Mutating an antibody Fv against an XRE family transcriptional regulator

The starting design is an antibody Fv, set against a largely helical patch of an XRE family transcriptional regulator from unclassified Caudoviricetes.

Target: MGVLKIKEAIEMAKSKGVKITQMKIARKIWPDSTPAAQRVNMYNLVNGETARVSPDWIKIISEECGVTADFLLGINKDE

Starting design: VH: EVQLVESGGGLIQPGGSLRLSCAASGLTLSDDEMSWVRQAPGKGLEWVSVIYNDRYIYYADSVKGRFTISRDNSKNTLYLQMNSLRAEDTAVYYCARPDYDDPSWGQGTLVTVSS VL: DIQMTQSPSSLSASVGDRVTITCQASQDDSLDLNWYQQKPGKAPKLLIYDDDELYTGVPSRFSGSGSGTDFTFTISSLQPEDIATYYCQQIAINSHTFGQGTRLEIK

Here is the predicted structure of the unmutated complex.
Amino acid sequence: MGVLKIKEAIEMAKSKGVKITQMKIARKIWPDSTPAAQRVNMYNLVNGETARVSPDWIKIISEECGVTADFLLGINKDE
Amino acid sequence: EVQLVESGGGLIQPGGSLRLSCAASGLTLSDDEMSWVRQAPGKGLEWVSVIYNDRYIYYADSVKGRFTISRDNSKNTLYLQMNSLRAEDTAVYYCARPDYDDPSWGQGTLVTVSS
Amino acid sequence: DIQMTQSPSSLSASVGDRVTITCQASQDDSLDLNWYQQKPGKAPKLLIYDDDELYTGVPSRFSGSGSGTDFTFTISSLQPEDIATYYCQQIAINSHTFGQGTRLEIK
Repeated sequence: MGVLKIKEAIEMAKSKGVKITQMKIARKIWPDSTPAAQRVNMYNLVNGETARVSPDWIKIISEECGVTADFLLGINKDE
Repeated sequence: EVQLVESGGGLIQPGGSLRLSCAASGLTLSDDEMSWVRQAPGKGLEWVSVIYNDRYIYYADSVKGRFTISRDNSKNTLYLQMNSLRAEDTAVYYCARPDYDDPSWGQGTLVTVSS
Repeated sequence: DIQMTQSPSSLSASVGDRVTITCQASQDDSLDLNWYQQKPGKAPKLLIYDDDELYTGVPSRFSGSGSGTDFTFTISSLQPEDIATYYCQQIAINSHTFGQGTRLEIK
């Protein structure tokens, strides 16, 4: 799995006035984890250090940022 | 109730070493993000170090190679080992739990580095 | 290290005024961005976390916003008890850098 384009999705969302951050996303992906675990997990996800990425996480990021799953996966189609 | 109590501050000569302690109650340190933050007299806050889940440990550039953050889970205590101290390290040192659901700061311990 | 440039360094305002403080990060590495209030002789108190989330029990006159590397803290109607020094803090995994602080006084 390549590196998900999370930072790019957040920037795109922020440019459209969406109030979103890596940690707002992390709290939705891992609602039962401690804040420390959420920060580490998000850091690893953003940097491609996560061994297995759940499709549910891709869906959450896509919904929160208003981007497609293809955008997040780095599939060179449209935005 | 979360309480953080720093200790180990004092007067030390430049080049000396000192170990600060932060005893925690009302929480288990092994599960938490913990940090050290310092404030020189009359100055602003300066982040010093953070420890996450034992594997992720980071330092401000001004203290890298001289300071070591650690914790002892059996004593529920956070430490800051400070070596090669300089005058610019003079500050009140706080341990902090920067969790947004239960943020906590100690009252601080003063370290004075002077000849 | 990431640098956080906070401005202004001090300001004076009247009760009821809208107060705005800004922070600019040298890099867009934030997981989140916090704002703190510190009164003399006291440890800092968290007001805003994650750019714009109000911490529990903090009055609604405090707010935060931000995009990319530019962040803003606002007090919508200044109260006498808001006299303090305010700090932003960028949270990245490897750096928790504070801004230089803004000393707020009441005219």

Numbering runs sequentially along each chain. Binder residues are marked heavy or light, and all others are the target's. Structures and outcomes alike are computed predictions, not measurements.

Heavy E33 and light D32 form salt bridges with target R39, while heavy Y52, heavy Y56 and light I93 gather around V40. The acidic light CDR-L2 loop faces K14, K24 and R27.

Problem: Light D32 touches M23 and pairs with R39. Is the predicted effect of light D32Q on affinity positive, negative or null?

Solution: Positive. The glutamine hydrogen-bonds to R39, and heavy P98 gains a backbone hydrogen bond there. With heavy E33 already offering a charge, a neutral partner may suit the arginine better. This becomes the working design.

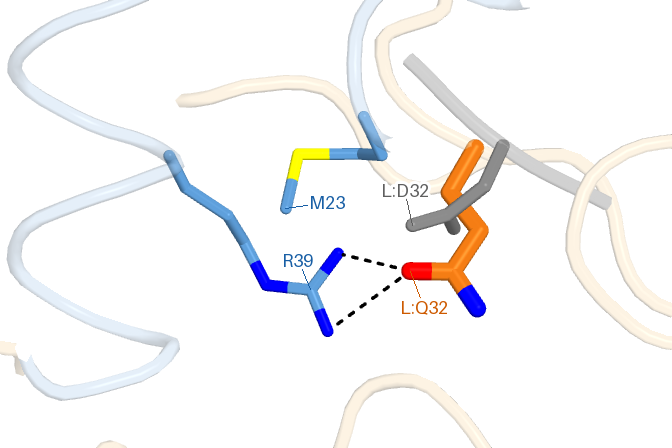
Light D32Q near target M23 and R39, with the old side chain gray, the new one orange and target residues blue. Dashes in these pictures mark polar contacts in a single prediction; a bond that most other predictions lack is treated as absent in the text.

Problem: Light L31 rests against R39, M42 and Y43. Would light L31I help or hurt the modelled interaction?

Solution: Hurt, and badly. Isoleucine lies against Q22 and M23 instead, and heavy P98 loses its bond to R39. Branching nearer the backbone may fit poorly in these surroundings. The leucine stays.

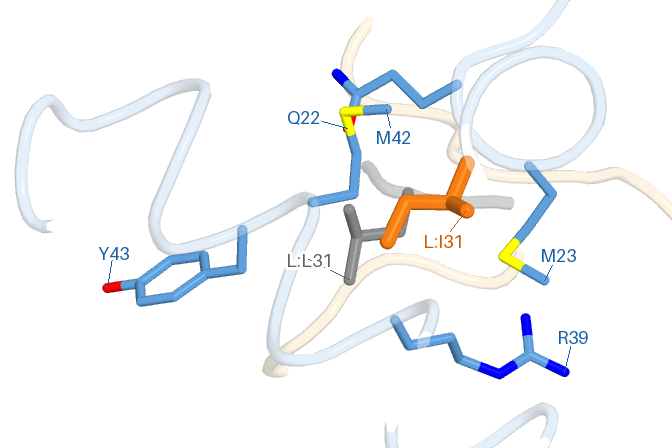
Light L31I with target Q22, M23, R39, M42 and Y43.

Problem: Heavy D99 grazes P35 and R39, and light I93 contacts V40 and Y43. Is heavy D99S with light I93V worth making?

Solution: Probably not; binding is predicted to fall sharply. Serine meets P35, valine trades V40 for R39, and heavy P98 loses its bond to R39. Neither mutation can be singled out, and both are dropped.

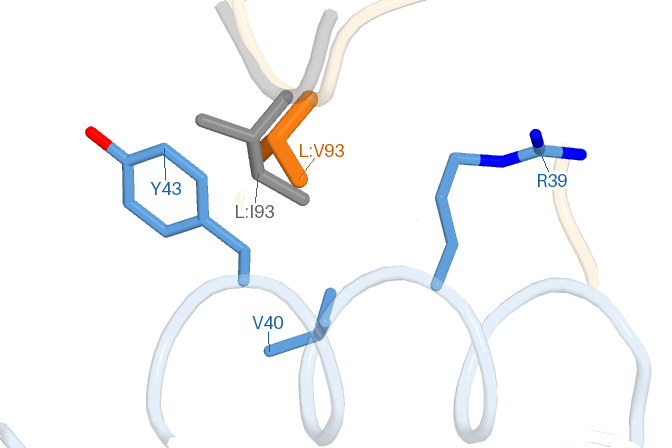
Light I93V with target R39, V40 and Y43.

Problem: Heavy P98 makes a backbone hydrogen bond with R39. In the model, does heavy P98D tighten or loosen the complex?

Solution: It loosens it. The aspartate hardly reaches R39, and light G66 and light S67 lose hydrogen bonds to K14 and E11. Such distant losses suggest that the whole Fv shifts. The proline stays.

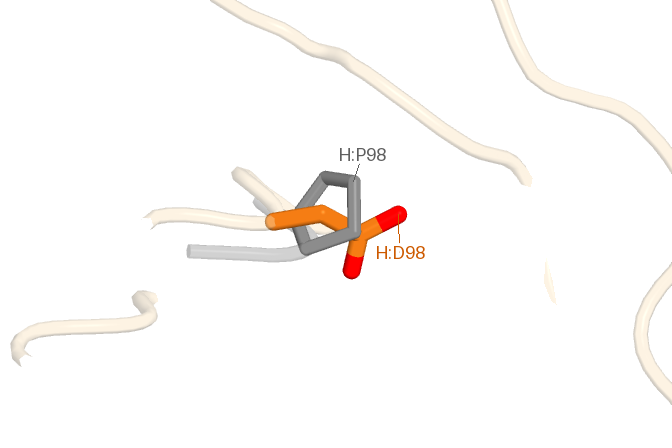
Heavy P98D, with no target residue near enough to draw.

Problem: Heavy D99 only skims P35 and R39. Is predicted binding lost with heavy D99Y?

Solution: Yes, it declines. Tyrosine leans on P35, but heavy Y100 leaves M23 and light D50 loses its salt bridge to K24. The added bulk may unsettle neighbouring contacts, and the mutant is set aside.

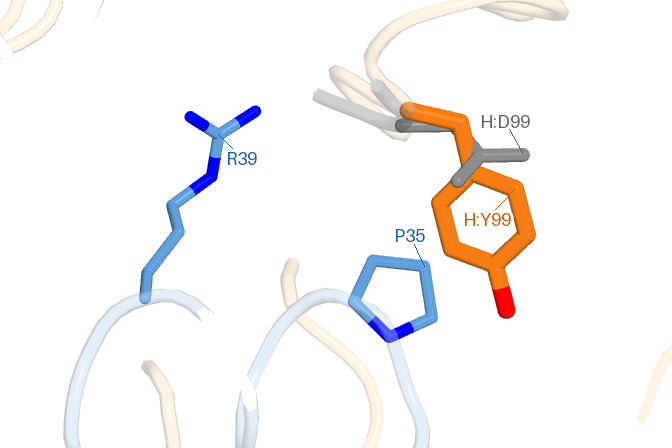
Heavy D99Y with target P35 and R39.

Problem: Heavy Y100 lies against M23 and R27. How does heavy Y100G alter recognition in the model?

Solution: Recognition worsens. Glycine makes only faint contact with P35, and a new salt bridge from heavy D99 to R39 does not make up the loss. The ring probably supplies useful cover for the long target side chains, and it stays.

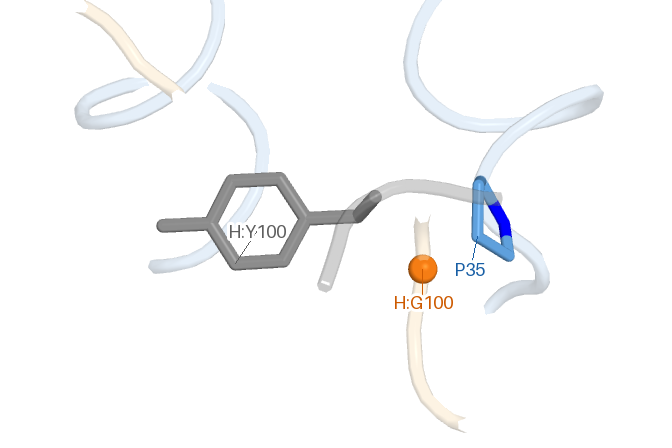
Heavy Y100G near target P35, with the old binder laid onto the new pose.

Problem: Heavy P98 bonds to R39, and light L31 touches R39, M42 and Y43. Is the predicted effect of heavy P98D together with light L31I positive, negative or null?

Solution: Positive, although each hurts alone. Heavy D98 and heavy D99 both make backbone hydrogen bonds with R39, while light I31 touches M23 and R39. The mutations seem to accommodate each other around the arginine, and both enter the working design.

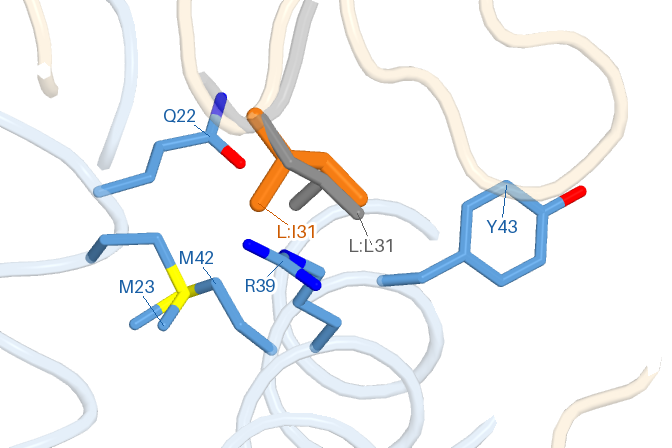
Light L31I with target Q22, M23, R39, M42 and Y43.

Problem: Light I93 sits against V40 and Y43. Would light I93F help or hurt the modelled interaction?

Solution: Hurt. Phenylalanine keeps those contacts and adds R39, but heavy D98 and heavy D99 lose their bonds to that arginine. The ring may crowd it, so isoleucine remains.

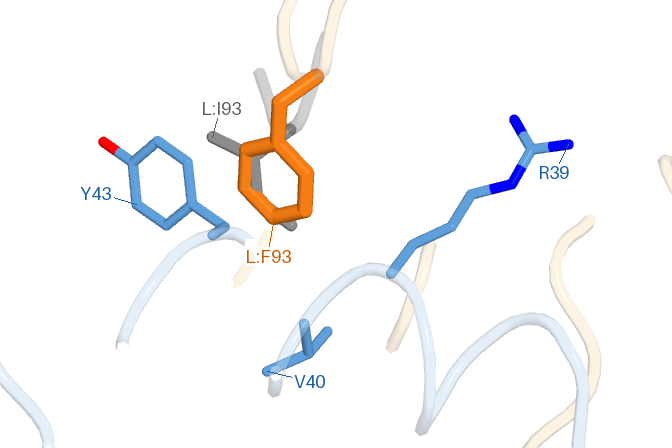
Light I93F with target R39, V40 and Y43.

Problem: Light D51 touches T21 and pairs with K14, while light E53 pairs with K24. Is light D51N with light E53G worth making?

Solution: Probably not; a large drop in binding is expected. Asparagine scarcely meets T21, glycine has no lasting contact, and both salt bridges vanish. Lost charge or a floppier loop could be responsible, but the mutations cannot be separated. Neither is kept.

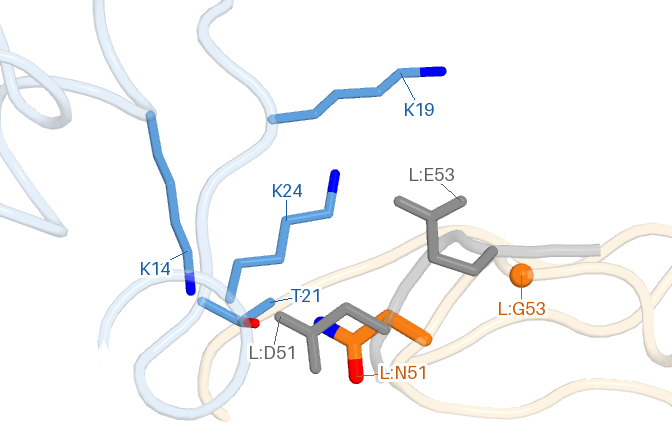
Light D51N and light E53G with target K14, K19, T21 and K24.

Problem: Light D50 hydrogen-bonds to T21 and holds K24 by a salt bridge and a backbone hydrogen bond. In the model, does light D50A tighten or loosen the complex?

Solution: It loosens it greatly. Alanine just brushes T21 and K24. A methyl group cannot replace the carboxylate's polar bonds, which likely anchor this loop. The aspartate stays.

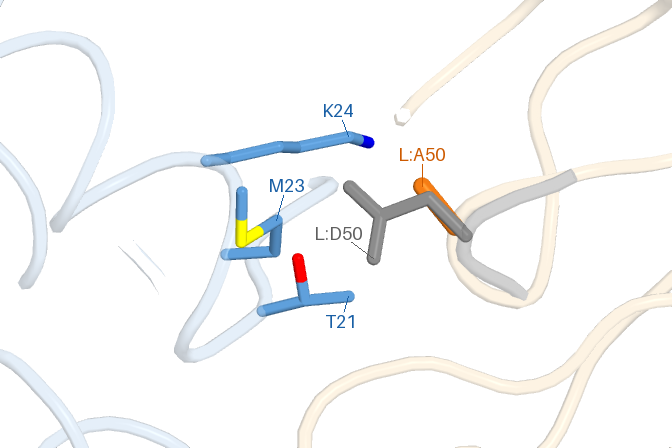
Light D50A with target T21, M23 and K24.

Problem: Heavy D31 grazes T34 and A36, and heavy D98 bonds to R39. Is predicted binding lost with heavy D31E plus heavy D98N?

Solution: Yes, it falls. Heavy E31 gains a backbone hydrogen bond with T34, but neither heavy N98 nor heavy D99 bonds to R39. The weaker hold on the arginine may be the cause, though neither mutation is tested alone. Both are discarded.

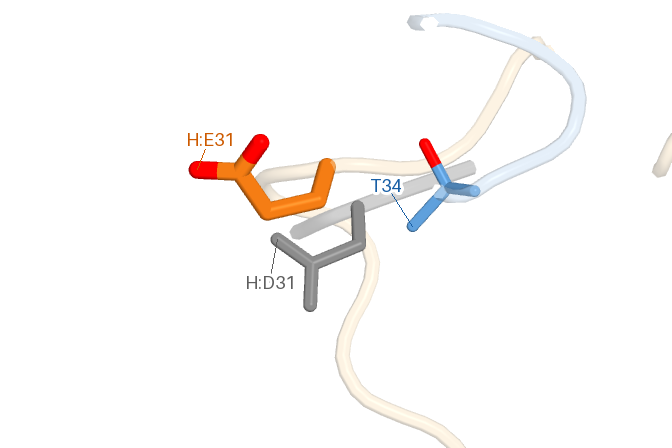
Heavy D31E with target T34.

Problem: Light E53 lies along K24 and forms a salt bridge with it. How does light E53W alter recognition in the model?

Solution: Recognition worsens greatly. Tryptophan touches K24 and R27, but the salt bridge goes, and heavy D99 and light I31 lose contacts with R39. Its bulk may displace the Fv. The working design is unchanged.

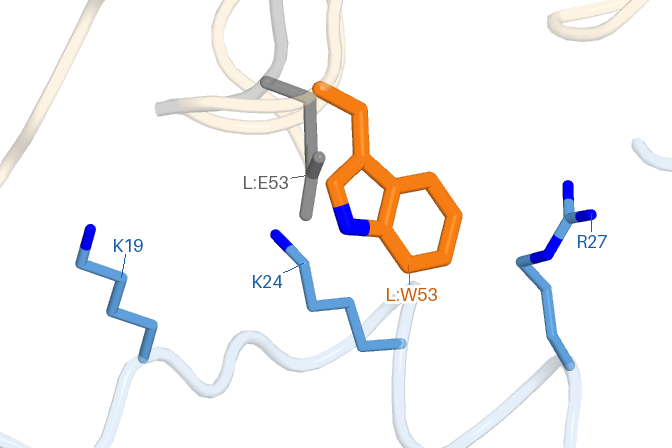
Light E53W with target K19, K24 and R27.

Problem: Light E53 still pairs with K24. Is the predicted effect of light E53P positive, negative or null?

Solution: Positive. Proline keeps contact with K24, although both this position and light D50 lose their salt bridges to it. Light D29 now pairs with K7, heavy Y56 hydrogen-bonds to N44, and the backbone of light I31 bonds to that of M23. Charge at light 53 is thus dispensable, and a compact, rigid residue may seat the loop better. Proline joins the working design.

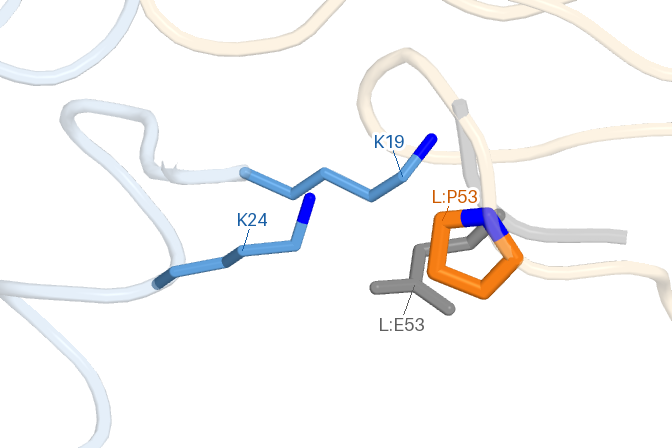
Light E53P with target K19 and K24.

Problem: Light Q32 touches M23 and hydrogen-bonds to R39. Would restoring the aspartate, light Q32D, help or hurt the modelled interaction?

Solution: Hurt, by a wide margin. The salt bridge to R39 returns, but heavy D98 and heavy D99 lose their bonds there, and heavy Y100 leaves M23. Another acid may compete for the arginine, consistent with the first mutant. Glutamine stays.

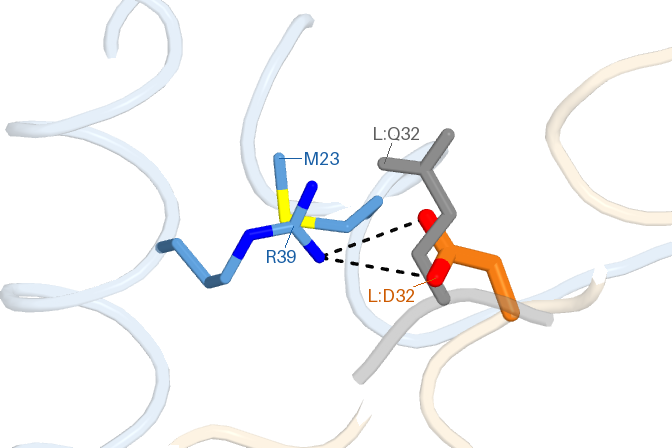
Light Q32D with target M23 and R39.

Problem: Heavy Y52 rests on A36 and V40. Is heavy Y52F worth making?

Solution: Not for binding; essentially no change is expected. Phenylalanine keeps both contacts and adds A37, while heavy Y56 and heavy D98 lose their bonds to N44 and R39. The ring probably matters more than the hydroxyl on this nonpolar patch. Tyrosine is retained.

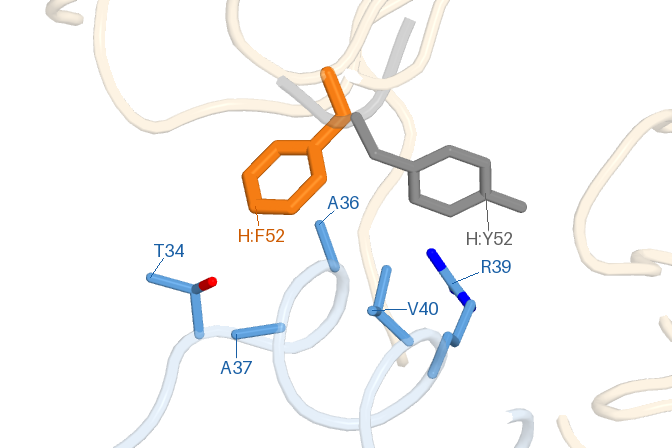
Heavy Y52F with target T34, A36, A37, R39 and V40.

The best design overall carries heavy P98D with light L31I, D32Q and E53P. It is predicted to bind far better than the start, and its interface is modelled with confidence.

Final design: VH: EVQLVESGGGLIQPGGSLRLSCAASGLTLSDDEMSWVRQAPGKGLEWVSVIYNDRYIYYADSVKGRFTISRDNSKNTLYLQMNSLRAEDTAVYYCARDDYDDPSWGQGTLVTVSS VL: DIQMTQSPSSLSASVGDRVTITCQASQDDSIQLNWYQQKPGKAPKLLIYDDDPLYTGVPSRFSGSGSGTDFTFTISSLQPEDIATYYCQQIAINSHTFGQGTRLEIK

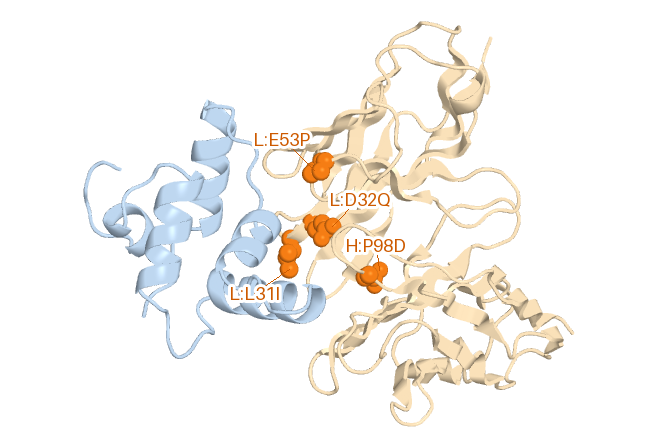
The final complex, with the target pale blue, the binder pale orange and side chains that differ from the start as orange spheres.

What does this target want? The predictions favor surrounding R39 with a charge from heavy E33, a neutral hydrogen-bonding side chain at light 32, and backbone bonds involving heavy D98 and heavy D99. Heavy D98 and light I31 are favored as a pair, not singly.

They also favor a tyrosine at heavy 100 over M23 and R27, an aromatic ring at heavy 52 over A36 and V40, and isoleucine at light 93 against V40 and Y43. Along the lysine-rich edge, the modelled interface relies on light D50 for polar bonds to T21 and K24, keeps acids at light 51 and 52 facing K14 and K24, and prefers proline at light 53.

The predictions argue against an acid at light 32, against stripping the side chain from light 50 or heavy 100, and against large aromatics at heavy 99, light 53 or light 93. A new contact or salt bridge tends not to pay when it disturbs the bonds around R39.